Editing a minibinder against a MarR family regulator

A tyrosine stands out on this site, on a helical surface it shares with small hydrophobic side chains and acidic residues. The target is a DNA-binding MarR family transcriptional regulator from Actinomycetes, and the binder was a helical miniprotein of 69 residues.

Target sequence: MTEPVRWLDAEQQRTWRAFLWATRRVNEDLDRQLQQDAGMPHAYYMILVRLCEAPERRCTMTELARQTGFSASRLSHAVNRLEALGWVRRRKDPHCGRTTLAAMTEAGYDALVSAAPGHVAQVRRSVFDRLSAEEQRQLLGICRRLLEDGPEETGCPG

Starting binder: ESAERLRRRLERYAEEIRRLPPGDNKGQIFVLLALARRALERGDEAQARRDLSAAGRQLRQYRERRRRQ

Folding the sequences together gives this model.
């Protein structure tokens, strides 16, 4: 026998549904804008951003998966497509022959730089232009709390 | 002479950002510097100045946050 369910009250249900719909809509708007304006899905843009920030514009596939939150298979699939576009190349790590690096090419860097102004404008339209400065600070605090690892977050019992 | 001054500022910012630790807004600084370089290559000094001013502001903020962390 498990503990009784702590059902959401009506206000919590409204908040929960609003959160789910708002995040979905923002993600869809970001992806649509990038596909229309830059010919890339949001996932590719995020990968290129991480590579741009990495030393020498490259990092291990393992680290890239950690930074993007993608599963290894999802990341491998996206990198295959980025390679087909000529925006990323896989290379063996010169210090470890079994380690694969993903490296952004000049063409990938150019694609990122060309896409960034329009994407930032969409981020502003979707999120920041709708919020006061105080609401933006509150949102950051809320997101940080949601991203904190709990002491017993590893779920043995549901 | 303005273009020459802008190029020197661009190179200074580029060197500085490369030396700082990784962080989330580091990529946007790199993008702004690249946009400024493109603007200078096409002779658009006004756009290059705007991009470099934005890069400089973000670079100062980036430095301050890293020192406090």
């Amino acid at each position: 026998m498990t503990e009784p369910v702590r059902w959401l009250d009506a206000e919590q249900q409204r908040t929960w549904r609003a959160f789910l719909w708002a995040t979905r809509r923002v993600n869809e708007d970001l992806d649509r804008q990038l596909q229309q304006d830059a010919g890339m899905p949001h996932a590719y843009y995020m990968i290129l951003v991480r590579l741009c920030e990495a030393p020498e514009r490259r990092c291990t596939m393992t680290e890239l998966a950690r930074q993007t939150g993608f599963s290894a298979s999802r990341l491998s699939h996206a990198v295959n497509r980025l390679e087909a576009l000529g925006w990323v190349r896989r290379r063996k790590d010169p210090h470890c022959g079994r380690t694969t690096l993903a490296a952004m090419t000049e063409a990938g860097y150019d694609a990122l730089v060309s896409a960034a102004p329009g994407h930032v404008a969409q981020v502003r339209r979707s999120v920041f232009d709708r919020l006061s400065a105080e609401e933006q600070r509150q949102l950051l605090g809320i997101c940080r709390r949601l991203l904190e690892d709990g002491p017993e977050e590893t779920g043995c019992p549901g | 002479e303005s273009a020459e001054r802008l190029r020197r500022r661009l190179e200074r910012y580029a060197e500085e950002i490369r030396r700082l630790p990784p962080g989330d807004n580091k990529g946007q600084i790199f993008v702004l510097l690249a946009l400024a370089r493109r603007a200078l290559e096409r002779g658009d000094e006004a756009q290059a100045r705007r991009d470099l001013s934005a890069a400089g502001r973000q670079l100062r903020q980036y430095r301050e946050r890293r020192r406090r962390q």

The starting design presented its second helix to the target. Binder F30 and A34 met that tyrosine, Y109, while V31 and L35 lay against a hydrophobic patch formed by target L112, V113, A116 and P117. Binder G27 and R38 made polar contacts at either end.

Nothing was measured in a lab: every structure and outcome here was computed. A script chose the edits, and each variant was compared with the working design, the best one so far. Edited residues always belong to the binder.

The first variant combined K26R and R38Y. K26 had grazed target E53, while R38 had formed a salt bridge with D110, hydrogen-bonded to the D110 backbone and to S114, and rested on V113. The binder bearing both was predicted to fall far below the working design, and could not be placed reliably. Tyrosine cannot form that salt bridge, a plausible cause, though K26R may have contributed.

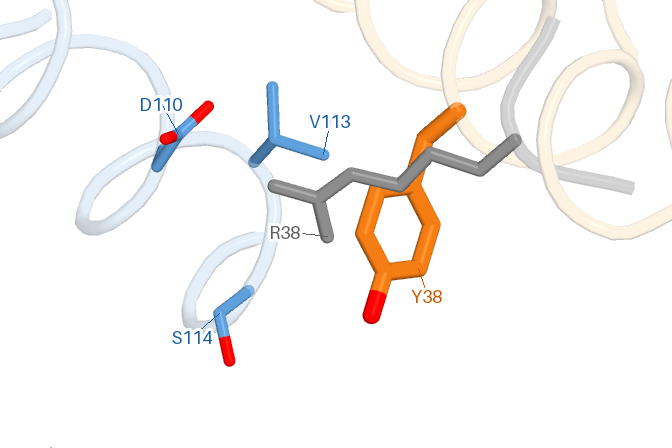
R38Y beside target D110, V113 and S114, with the old side chain gray, the new one orange and target residues blue. Throughout, dashed lines are the polar contacts of just the one model drawn; some don't hold up in repeat predictions, and the text doesn't count them.

N25R changed a loop residue just before the second helix, which had only brushed target E53. Following this edit, predicted binding was much weaker, with no dependable pose. So faint a contact does not explain the loss; perhaps asparagine helped shape the loop.

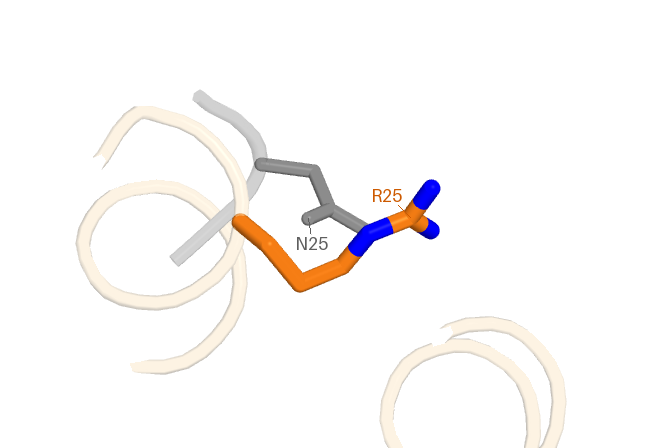
N25R laid onto the earlier design's pose, with no target residue close enough to draw.

A34G removed a methyl group that had sat against target Y109 and V113. Incorporating it boosted predicted affinity, and the edit was carried forward. The backbone of G34 now hydrogen-bonded to Y109. Glycine usually costs a helix some stability, but here it probably let the tyrosine approach the main chain.

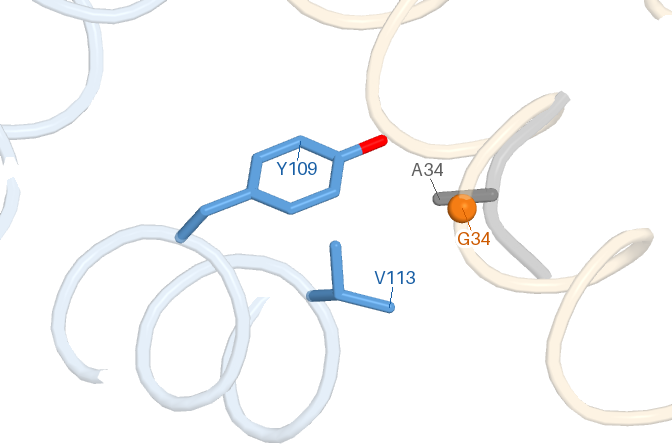
A34G with target Y109 and V113.

Next came K26S with F30W. In the working design, K26 leaned on target E53, and F30 touched C52 and E53 while its backbone hydrogen-bonded to Y109. The binder bearing this pair outperformed the working design in the prediction, and both edits stayed. W30 kept the C52 and Y109 contacts, and S26 only skimmed E53. In the loop, binder P22 reached target P55 and binder D24 gained a salt bridge with R50. The larger ring may have fitted better, but neither edit was tested alone.

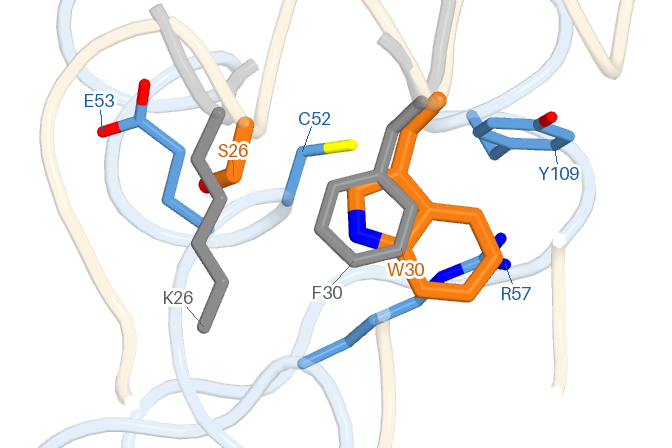
F30W and K26S with target C52, E53, R57 and Y109.

S2G and N25V altered a residue with no lasting target contact and the asparagine at the fringe of E53. Following these edits, the binder was expected to bind far more weakly, and its position became uncertain. With arginine having also fared badly at 25, the loss of asparagine was the likelier cause.

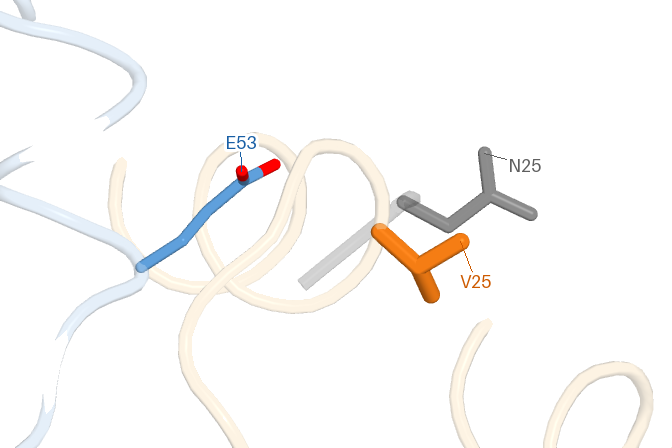
N25V laid onto the earlier design's pose, near target E53.

P22V replaced the loop proline resting on target P55, and R38P the arginine engaging D110, V113 and S114. Incorporating them sharply reduced predicted affinity and left no trustworthy pose. Proline lacks arginine's charge and hydrogen bond donors and tends to break helices, so R38P was the natural suspect, though the edits were not separated.

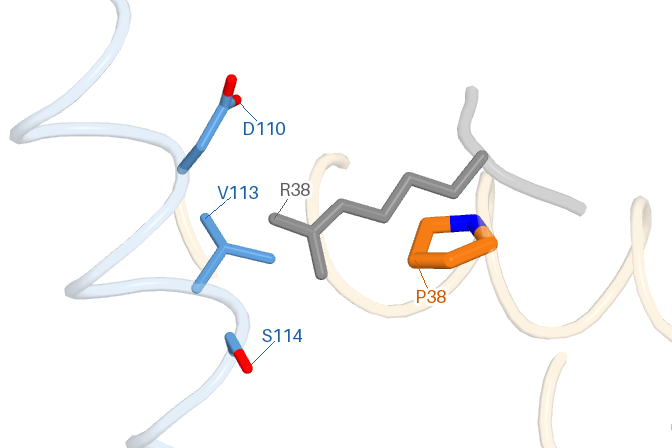
R38P with target D110, V113 and S114.

D24W and W30I replaced the aspartate paired with target R50 and the tryptophan contacting C52 and Y109. The binder bearing them was computed to underperform the working design. W24 lost the salt bridge and just reached E53, while I30 touched C52 and Y109 and kept the backbone hydrogen bond. Either the missing charge pair or the missing ring could have been responsible.

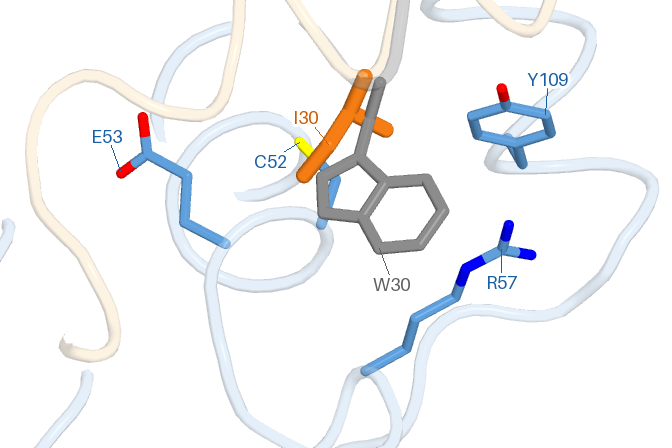
W30I with target C52, E53, R57 and Y109.

D24P removed the same partner of target R50, this time alongside S26D at the edge of E53. Following these edits, modelled binding was far weaker. The R50 bridge disappeared and D26 pressed its negative charge close to E53, although binder R37 gained a salt bridge with target E106. Repulsion probably played a part, and proline may also have strained the loop.

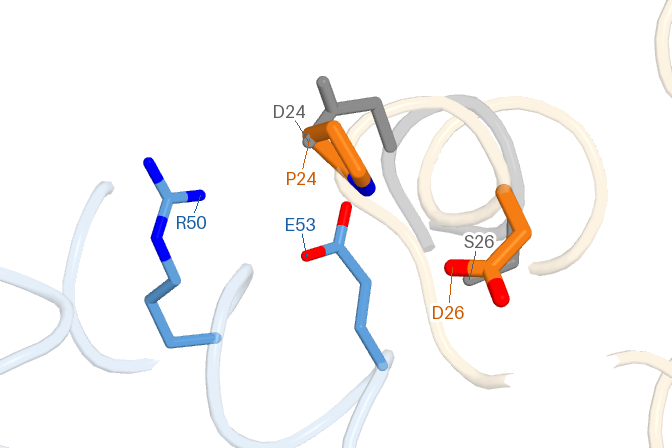
D24P and S26D with target R50 and E53.

G27A was paired with Y62A. The G27 backbone had hydrogen-bonded to target E53, while Y62, on the third helix, had no persistent target contact. Incorporating both raised predicted affinity, and they joined the working design. A27 lay against E53 in place of the hydrogen bond, and A62 stayed out of contact. Binder P22 moved from P55 to E53, and the bridge from D24 to R50 vanished, so that bridge was apparently dispensable. Alanine may have filled a small gap while steadying the helix.

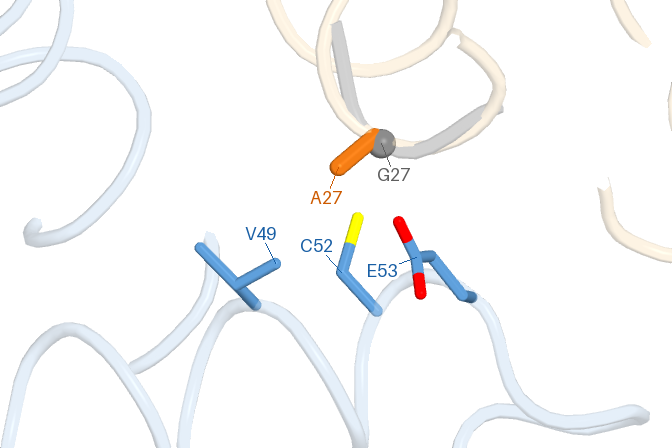
G27A with target V49, C52 and E53.

S2G then returned with S26L, changing the serine that made no regular target contact and the one now resting on E53. The binder bearing them was predicted to perform like the working design, which was left unchanged. L26 also rested on E53. Binder A27 gained a backbone hydrogen bond to E53 and V31 reached V113, while P22 lost E53. Position 26 seemed to tolerate extra bulk, and the apparent harmlessness of S2G pointed further toward N25V in the earlier pairing.

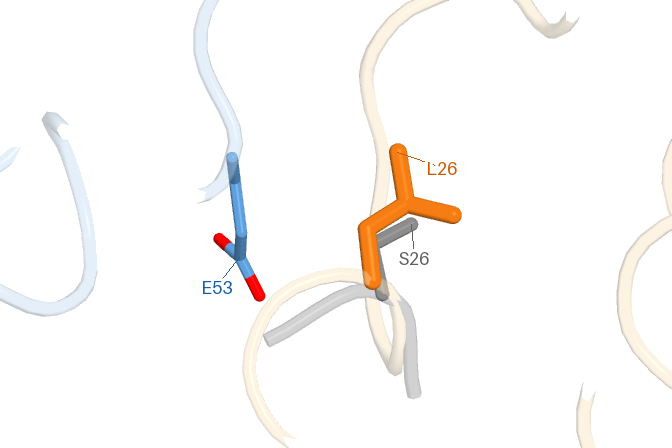
S26L with target E53.

W30R put a charged side chain where tryptophan had covered target C52 and bonded through its backbone to Y109. Following this edit, the binder was predicted to bind more weakly. R30 kept both contacts, the backbones of S26 and A27 bonded to E53, and P22 shifted back to P55. The contacts alone do not explain the drop, but a broad, rigid ring may cover C52 better than a flexible, charged chain.

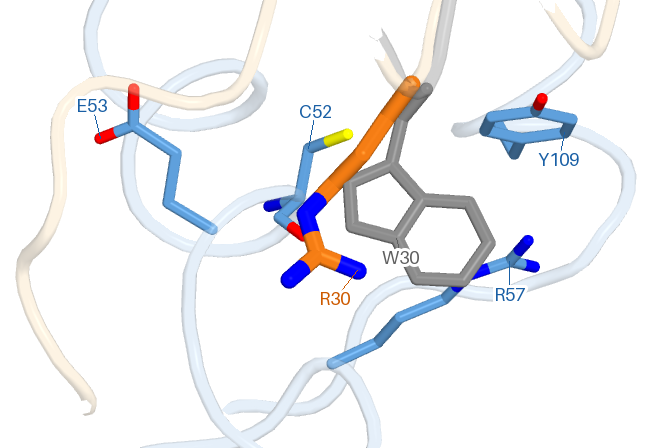
W30R with target C52, E53, R57 and Y109.

P22N and A27H changed two residues that had both nestled against target E53. Incorporating them lowered the expected affinity. N22 touched P55, and H27 spread across V49, C52 and E53, hydrogen-bonding to E53 through both backbone and side chain. Richer contacts were no guarantee of a better prediction: histidine may have crowded the spot, or the loop may have missed its proline.

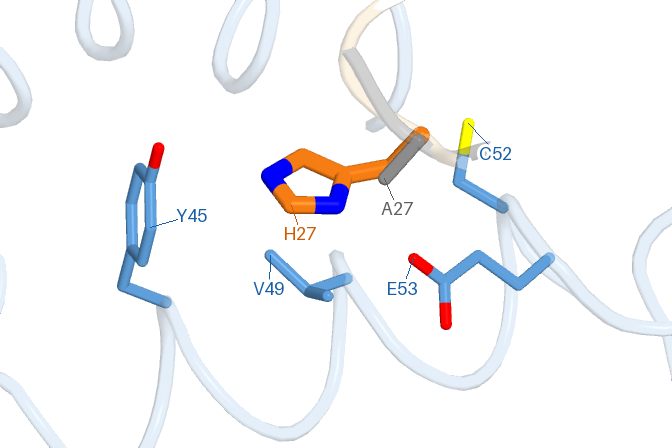
A27H with target Y45, V49, C52 and E53.

R37S removed an arginine that only just met target Y109, and R38K swapped the one engaging D110, V113 and S114. The binder bearing both fell behind the working design in the computation. S37 made no lasting contact, and K38 kept only V113. Lysine preserved the charge but lost the salt bridge and hydrogen bonds, suggesting that arginine's reach and forked tip mattered, although R37S may have shared the blame.

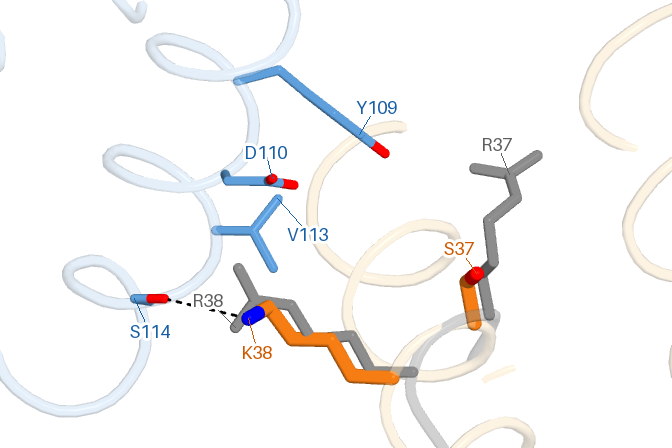
R38K and R37S with target Y109, D110, V113 and S114.

A27E and L35F enlarged the alanine against target E53 and the leucine lying on V113 and P117. Following these edits, predicted binding weakened greatly, and no reliable complex emerged. A glutamate facing E53 would invite repulsion, and phenylalanine might have been too bulky for the patch; either could account for it.

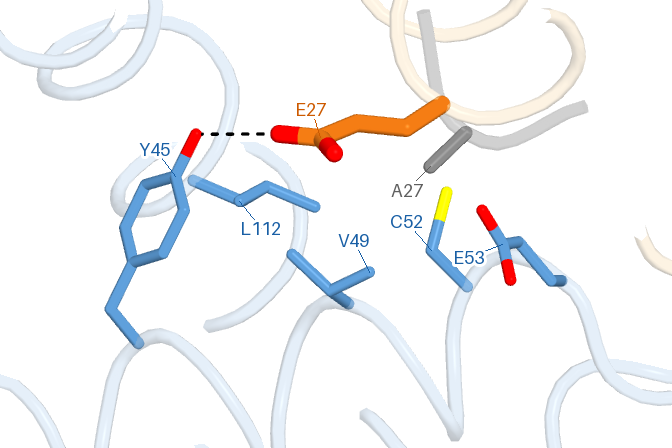
A27E with target Y45, V49, C52, E53 and L112.

A27G took away the methyl group touching target E53, restoring the starting residue. Incorporating it reduced predicted affinity, even though G27 regained its backbone hydrogen bond to E53. Because A62 was still present, this isolated a benefit of alanine at 27, probably from a snugger fit or a steadier helix.

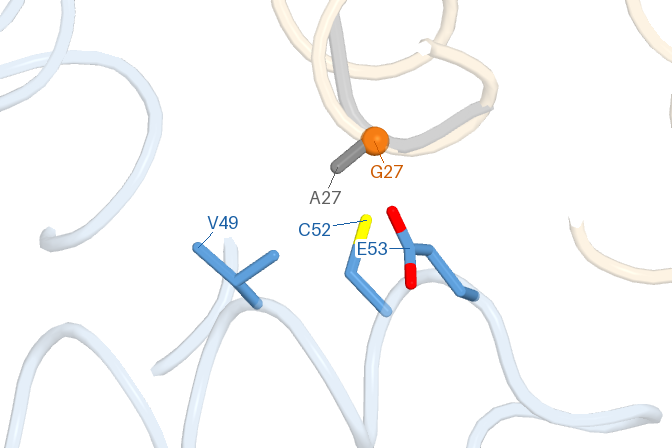
A27G with target V49, C52 and E53.

G34A restored another starting residue, replacing the glycine whose backbone bonded to target Y109. The binder bearing it was predicted to underperform the working design. A34 again sat on Y109 and V113 without the hydrogen bond. Binder N25 and A27 made new contacts around C52 and E53, but P22 lost E53 and V31 lost L112. Even a methyl group seemed enough to shift how the helix lay.

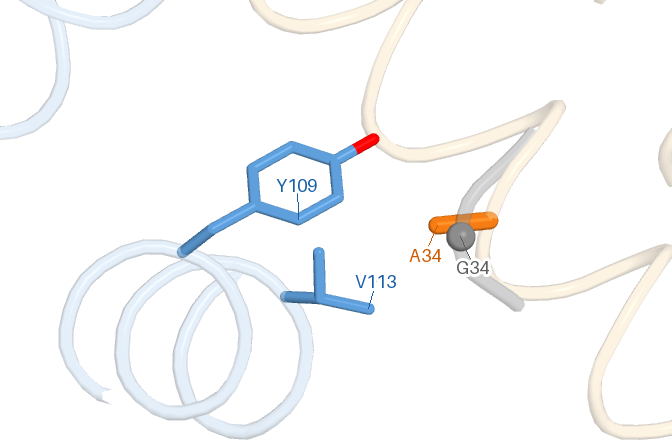
G34A with target Y109 and V113.

L35I rearranged the side chain lying on target V113 and P117 without changing its size. Following this edit, the binder was expected to bind more weakly. I35 scarcely reached either residue. At the other end, binder N25 engaged E53 and A27 touched V49, while P22 let go of E53. Isoleucine branches nearer the backbone, and probably could not cover the patch as leucine did.

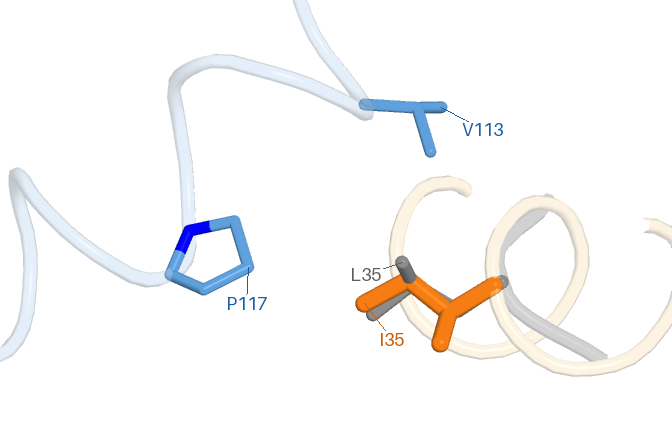
L35I with target V113 and P117.

The best design overall carried K26S, G27A, F30W, A34G and Y62A. It was predicted to bind far better than the start, with a confidently modelled interface.

Final binder: ESAERLRRRLERYAEEIRRLPPGDNSAQIWVLLGLARRALERGDEAQARRDLSAAGRQLRQARERRRRQ

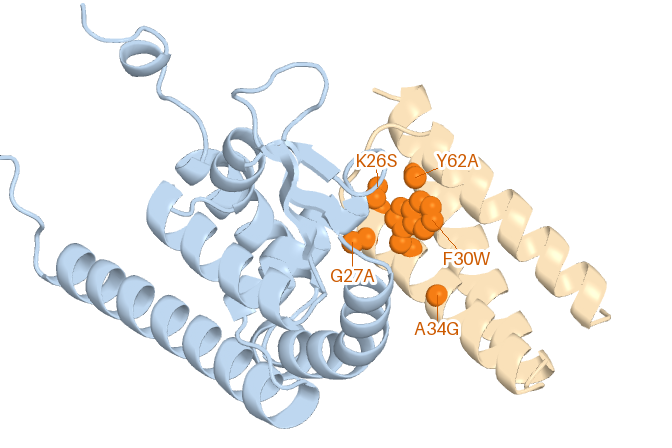
The whole final complex, with the target pale blue, the binder pale orange and side chains that differ from the start as orange spheres.

For this target, the predictions favor a closely seated helix, with glycine at binder position 34 and the backbone there and at 30 hydrogen-bonded to target Y109. They favor a large aromatic at 30 over C52, where tryptophan beat arginine, and alanine at 27 against E53. The hydrophobic patch was served by V31, never varied, on L112 and A116, and by leucine at 35 on V113 and P117. Arginine was preferred at 38, facing D110 and S114, and the loop did best with N25 and P22 retained.

The computed results argue against any side chain at 34, isoleucine at 35 and replacing N25. With less certainty, since those edits came in pairs, they also discourage acidic residues at 26 or 27 near target E53, bulk at 27, and giving up R38.